Target, a glycosyltransferase from Bacillota: MIFVTVGTHEQQFNRLLEKIDILKEQGVITEEVIAQIGYSDYQPRTFKYEKLLSFIEMNNYAAEADLIITHGGPASIFLAYSHNKIPVVVPRQKKYDEHIDNHQLIFAKRLANENKIILVEEIDELKSLLSNKDNLHDKYKSKGESNKVAFVERFEKEISSLIKS

Starting design, a 78-residue minibinder: MKEKIKKFVKNAKKNILQYLFIKEEPDEDEKEFVKEMLKAYLKKAIYILKKLLPTLDGEEKKNAKEAIKELKKVVKEM

Predicted starting complex, target first:
């Protein structure tokens, strides 16, 4: 299952949703897709979607997903990491009227340079990325795995300290 | 509990800054991203504590309930 999130920004993010439909129709994506589409006007034809999901629903889908594709908001990146997954990030960009500024794009580039996310800056890159998922696993195994494990371990330790006397 | 939560939030911010490769303090472009990630971190902590509650008893359950309450206050003020 692939879980897709676009955040809850008022700006449209149809660029991603339309591309996912095309890739499903072409047979590039054969898995079930479930999407949180926020306030985007595009209505997917090939996959299940909801406008908004509860925090519990978001966590359940993130846990079930084999792949998470997101717009690059900090909460969505953290959600993926908290479920031991490196997300594919298609960052919202000002030039596409998807955000007021480019801070999500700037951070996505920084995180990608450190192998913490898989960056898809231009939507046409998504086809080749999803056609060769072995490259995703190789990148994840090298550097992203180590960073993810350390971050999750620190998080778990701090929660445990709240419970203990 | 308030002091434990204060320390938890401080450590959470430190962990986030290390994850993002921000050495000391976020600059103006970084501040909102860090704040949003910290809020998500605290919300996830609340979620985990709530899931643990049915498995806890005694002092640990009391501490978890208090931690949830205090964390919710912090998130609300963000």
């Amino acid at each position: 299952m692939i879980f897709v999130t676009v955040g809850t920004h008022e700006q449209q993010f149809n660029r991603l949703l339309e591309k996912i439909d095309i890739l499903k129709e072409q047979g590039v994506i054969t898995e079930e897709v479930i999407a949180q589409i926020g306030y985007s006007d595009y209505q997917p034809r090939t996959f299940k979607y909801e406008k908004l999901l509860s925090f519990i629903e978001m966590n359940n889908y993130a846990a079930e997903a084999d792949l998470i594709i997101t717009h690059g908001g900090p909460a969505s990146i953290f959600l993926a990491y908290s479920h031991n997954k490196i997300p594919v990030v298609v960052p919202r960009q000002k030039k596409y009227d998807e955000h007021i500024d480019n801070h999500q794009l700037i951070f996505a580039k920084r995180l990608a340079n450190e192998n913490k996310i898989i960056l898809v800056e231009e939507i046409d890159e998504l086809k080749s990325l999803l056609s060769n998922k072995d490259n995703l696993h190789d990148k994840y195994k090298s550097k992203g795995e180590s960073n993810k494990v350390a971050f999750v371990e620190r998080f778990e330790k701090e929660i445990s300290s709240l419970i203990k006397s | 509990m308030k002091e434990k939560i204060k320390k938890f939030v401080k450590n959470a911010k430190k962990n986030i800054l290390q994850y993002l490769f921000i050495k000391e303090e976020p600059d103006e472009d970084e501040k909102e991203f860090v704040k949003e990630m910290l809020k998500a971190y605290l919300k996830k902590a609340i979620y985990i504590l709530k899931k643990l509650l049915p498995t806890l008893d005694g002092e640990e359950k009391k501490n978890a309930k208090e931690a949830i309450k205090e964390l919710k206050k912090v998130v609300k003020e963000m």

The site is largely helical, with target residues P74, F78, F107, F151, F155, I159 and L162 offering a hydrophobic surface among polar neighbours such as N59, S82, R110 and E158. The binder meets it mainly with its first two helices. Every structure and effect here comes from a model's prediction, not a measurement. Each round edits the template, the best design so far.

## Round 1

Q: What comes of F to M at position 8, N to K at 11, E to T at 30 and E to M at 36?

A: The set is predicted to impair binding severely. On the target, position 8 loses I159, position 11 its hydrogen bond to E158, position 30 both F107 and R110, and position 36 P74. No single loss can be blamed.

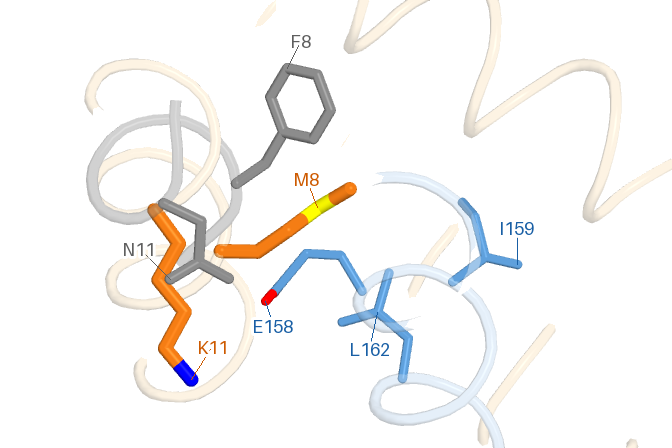
Binder edits F8M and N11K near target E158, I159 and L162, with old side chains gray, new ones orange and target residues blue. These views use one predicted model apiece and draw its polar contacts as dashes; the description keeps to bonds found in a majority of the models.

## Round 2

Q: What about A to M at position 40?

A: Predicted binding is essentially unchanged. In helix 2, methionine keeps alanine's contacts with target A75 and F78 and reaches F55. There seems to be room for a flexible chain but little reward, and the template stands.

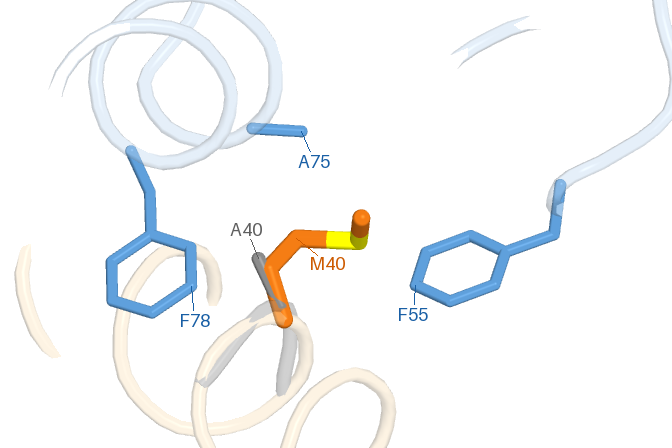
Binder edit A40M beside target F55, A75 and F78.

## Round 3

Q: How does E to V at position 30 fare?

A: The modelled interaction holds about level, so glutamate stays. Valine still rests against target F107 but cannot form the salt bridge to R110, suggesting that this charge pair is dispensable.

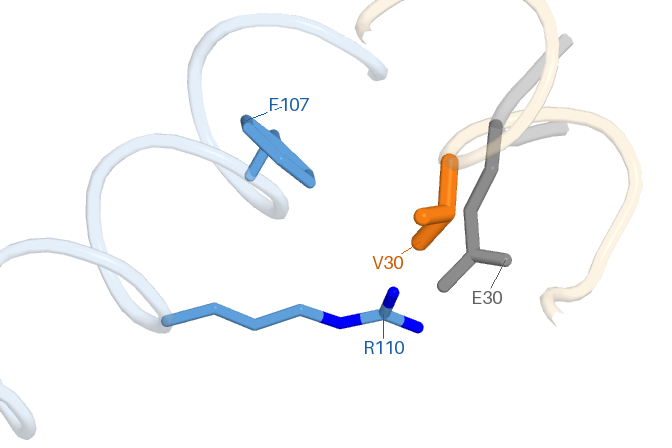
Binder edit E30V with target F107 and R110.

## Round 4

Q: What follows from M to E at position 1, K to A at 44, L to E at 49 and L to R at 52?

A: This variant is predicted to bind more weakly, in a different pose. Alanine cannot make the hydrogen bonds from binder K44 to target N59, S82 and H83. Position 49, now charged, leaves target I159 for S54 and the F55 backbone. Either change could unsettle the original fit.

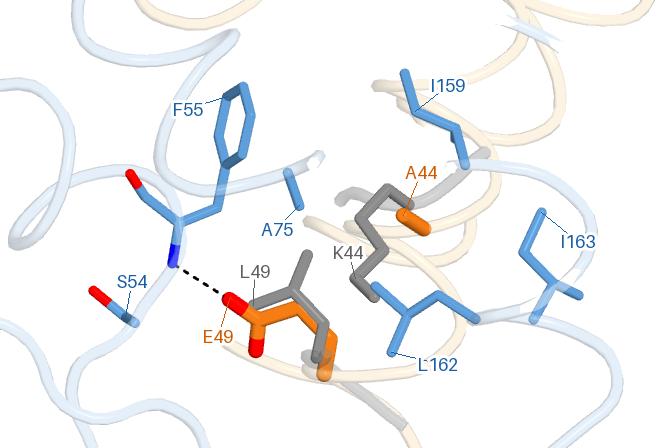
Binder edits K44A and L49E near target S54, F55, A75, I159, L162 and I163, with the old binder laid onto the new pose.

## Round 5

Q: And N to H at position 11, F to M at 33, E to Q at 36 and L to E at 49?

A: The calculation disfavors them, and the pose shifts. Position 33 trades target P74 and F107 for V152. Both shifted designs carry E49, hinting that a charge suits target I159 poorly, though that edit is not isolated.

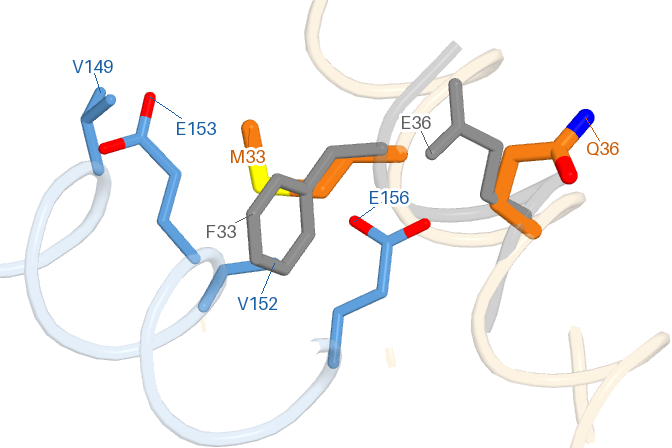
Binder edits F33M and E36Q near target V149, V152, E153 and E156, with the old binder laid onto the new pose.

## Round 6

Q: What do Q to Y at position 18, E to D at 30 and L to N at 56 do?

A: They make little difference to predicted binding and are dropped. The shorter aspartate keeps the salt bridge to target R110 but misses F107, while position 56 lets go of target I163. Binder Y18 finds no lasting partner.

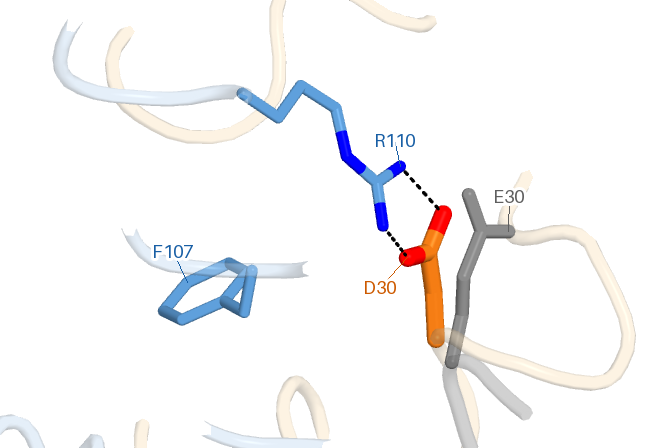
Binder edit E30D with target F107 and R110.

## Round 7

Q: What happens with M to F at position 37?

A: The edit is predicted to improve binding and joins the template. Methionine lay against target P74 alone, whereas phenylalanine also reaches I77, F78 and Y81. A broad, rigid ring probably fills this hydrophobic patch better. The gain comes even though binder Y19 loses its hydrogen bond to target Y81.

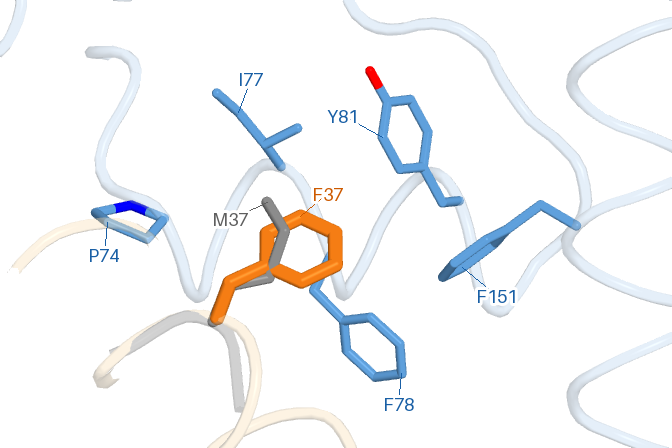
Binder edit M37F among target P74, I77, F78, Y81 and F151.

## Round 8

Q: How do I to G at position 22, K to Q at 44 and E to K at 77 fare?

A: The modelled interaction gets stronger, and all three carry forward. Binder Q44 keeps hydrogen bonds to target N59 and S82, though not H83, and lies against F78 and F155. A neutral amide may be easier to bury here than a charge. The other edited residues make no lasting contact but could still contribute.

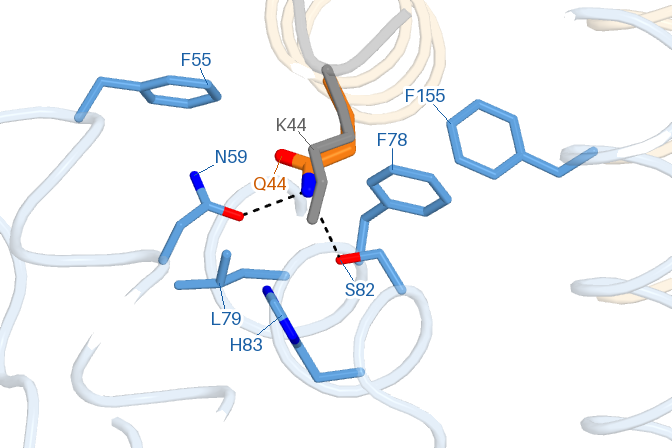
Binder edit K44Q among target F55, N59, F78, L79, S82, H83 and F155.

## Round 9

Q: What about N to F at position 15, Q to M at 44 and Y to K at 47?

A: By the model, this design is less likely to bind. Binder F15 adds target F151, but M44 gives up the hydrogen bonds to target N59 and S82, and K47 loses target I56 and N59. Those losses plausibly outweigh the addition.

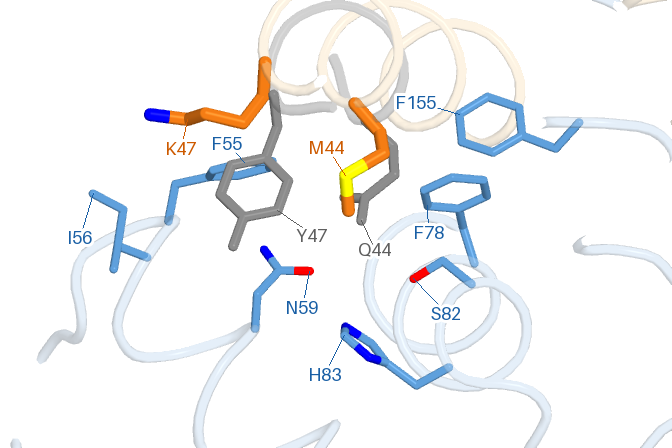
Binder edits Q44M and Y47K near target F55, I56, N59, F78, S82, H83 and F155.

## Round 10

Q: What comes of I to W at position 5, N to W at 15 and A to L at 40?

A: Predicted binding weakens sharply. Binder W5 only grazes target L162, where isoleucine sat snugly, while W15 adds target A150 and F151, and L40 adds target P74. Crowding is possible, but methionine was tolerated at 40, and the contacts leave the size of the drop unexplained.

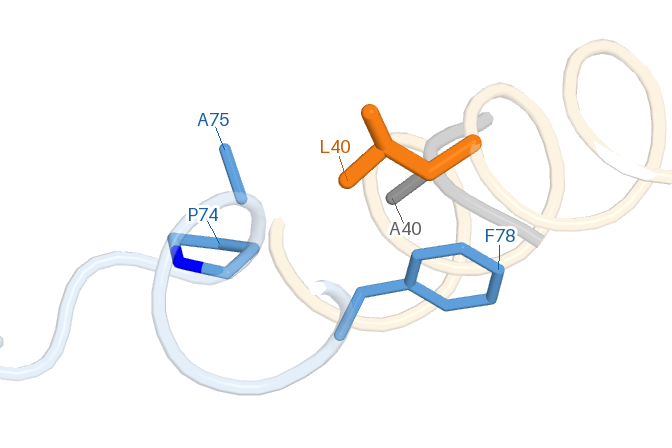
Binder edit A40L beside target P74, A75 and F78.

## Round 11

Q: How does Y to Q at position 19 play out?

A: It is predicted to impair binding. Glutamine keeps the backbone hydrogen bond to target K116 and contact with F151, but loses the packing against Y81, K116, N147 and K148. Tyrosine's wide ring seems to be what spans this pocket, so it stays.

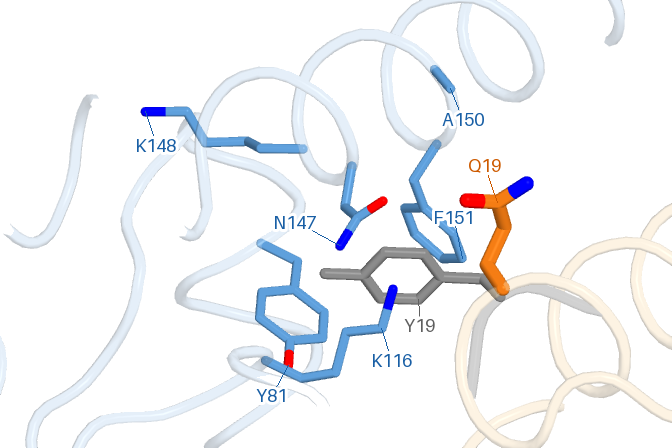
Binder edit Y19Q among target Y81, K116, N147, K148, A150 and F151.

## Round 12

Q: And K to A at position 23, E to D at 36 and E to R at 60?

A: The calculation is about indifferent, and the template stands. Binder D36 still meets target P74, while positions 23 and 60 make little or no contact either way.

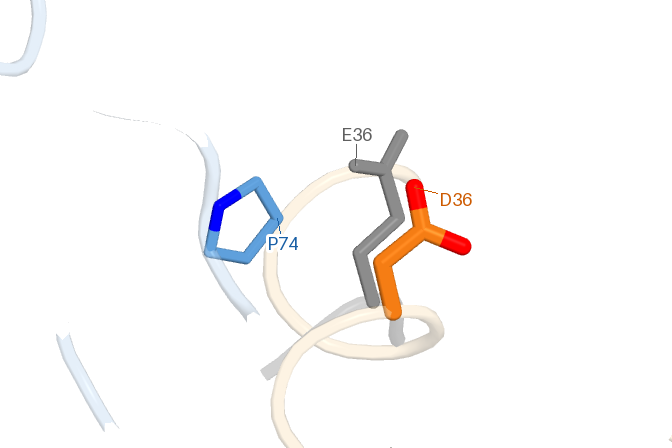
Binder edit E36D next to target P74.

## Round 13

Q: What follows from A to G at position 12, N to S at 15, K to E at 31 and F to Y at 33?

A: This design is predicted to bind more tightly and becomes the template. In helix 1, the small S15 hydrogen-bonds to target R154, which asparagine only leaned on, and touches F151. Binder Y33 preserves the ring contact with target P74 and F107, while G12 and E31 stay clear. Serine may help, but the credit belongs to the set.

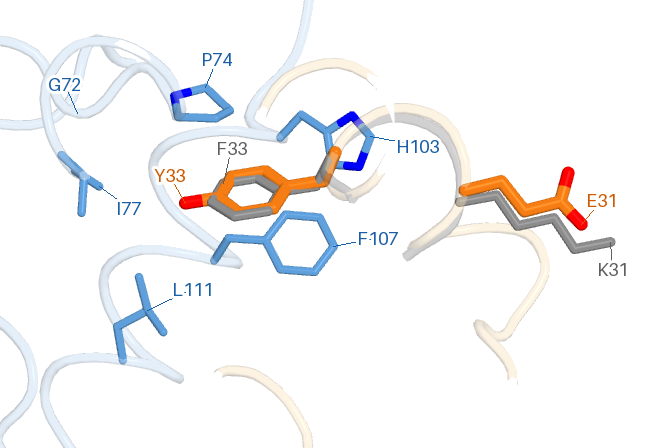
Binder edits F33Y and K31E, shown with target G72, P74, I77, H103, F107 and L111.

## Round 14

Q: What do Y to R at position 19, Y to H at 41, A to G at 45 and L to N at 71 do?

A: They are heavily disfavored by the calculation, which cannot place the binder reliably. New contacts are therefore unknown. The edits remove the tyrosines lying against target F151, and glycine may loosen helix 2 where it faces target F155 and I159.

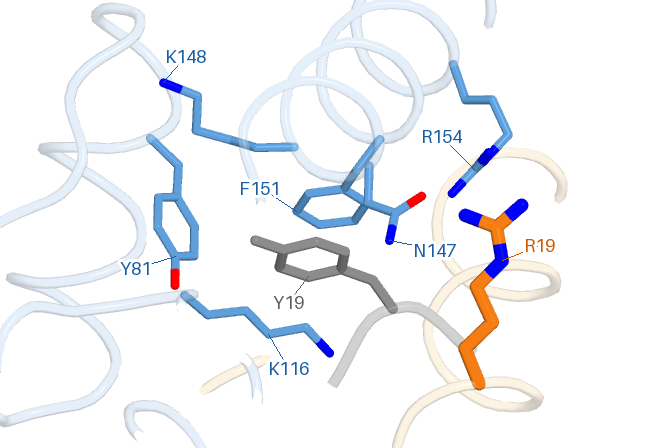
Binder edit Y19R near target Y81, K116, N147, K148, F151 and R154, with the variant laid onto the earlier design's pose.

## Round 15

Q: How about K to V at position 4, D to E at 29, Y to R at 41 and A to V at 45?

A: The modelled interaction gets much weaker. Binder R41 forms a salt bridge with target E158 but loses F151, while binder N11 parts from E158. Position 4 loses its hydrogen bond to the target K164 backbone, and V45 keeps alanine's partners. Putting a charge among the target's aromatic rings is one plausible cost.

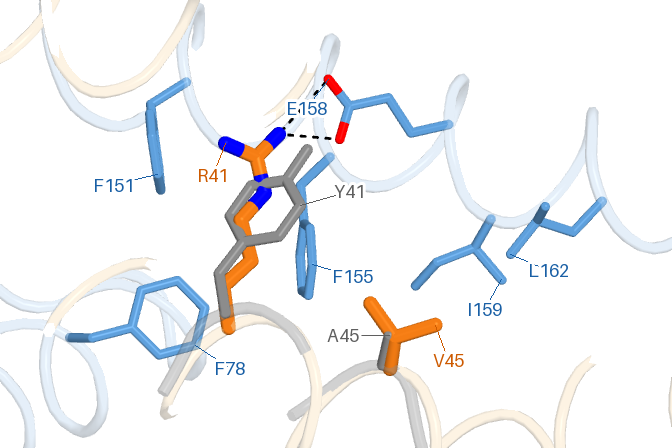
Binder edits Y41R and A45V near target F78, F151, F155, E158, I159 and L162.

## Round 16

Q: What happens with S to Q at position 15 and A to W at both 64 and 67?

A: The model finds binding far less likely. Binder Q15 hydrogen-bonds to target E158 instead of R154, and binder N11 loses its own bond to E158. In helix 3, the tryptophans press on target I163, with W67 also on L162, while binder I5 loses L162. Their bulk may displace helix 1.

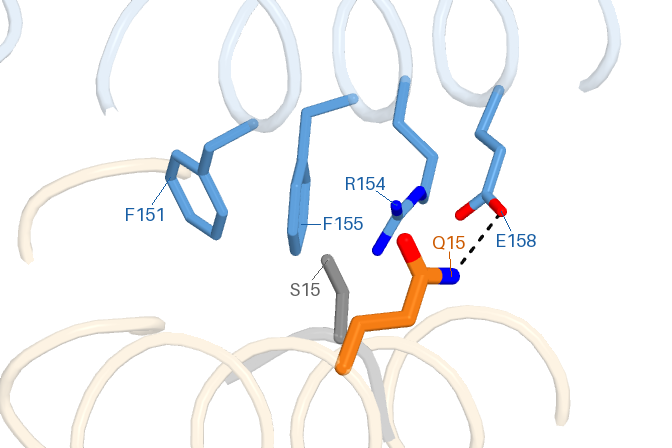
Binder edit S15Q near target F151, R154, F155 and E158.

## What the target wants

The best design combines the edits of rounds 7, 8 and 13: MKEKIKKFVKNGKKSILQYLFGKEEPDEDEEEYVKEFLKAYLKQAIYILKKLLPTLDGEEKKNAKEAIKELKKVVKKM

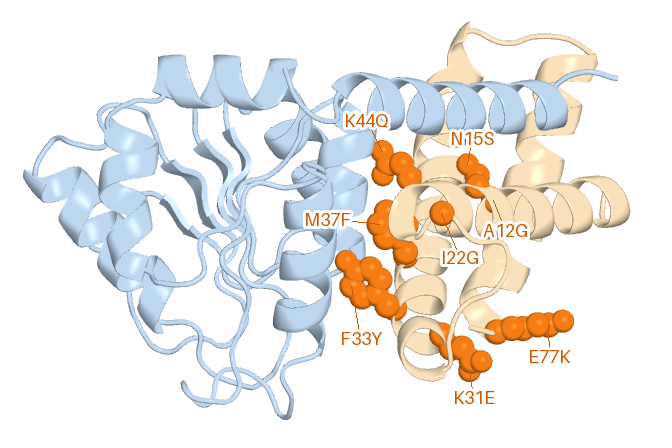
The final complex, with the target pale blue, the binder pale orange and side chains that differ from the start as orange spheres.

This design is predicted to bind far more tightly than the start, with a confidently modelled interface.

The predictions favor an aromatic core. Single edits support binder F37 against target P74, F78 and Y81, and binder Y19 between target Y81, K116 and F151. Grouped edits suggest keeping rings at binder positions 8, 33, 41 and 47, and hydrophobic residues at 5 and 49, facing target L162 and I159.

Polar partners appear to suit the margins: binder Q44 for target N59 and S82, S15 for target R154, and N11 for target E158. Position 30 can spare its salt bridge, and 40 accepts alanine or methionine.

The calculation disfavors glutamine at 19 and, within groups, charges at 41 or 49, loss of hydrogen bonding at 44, and tryptophans at 5, 15, 64 and 67.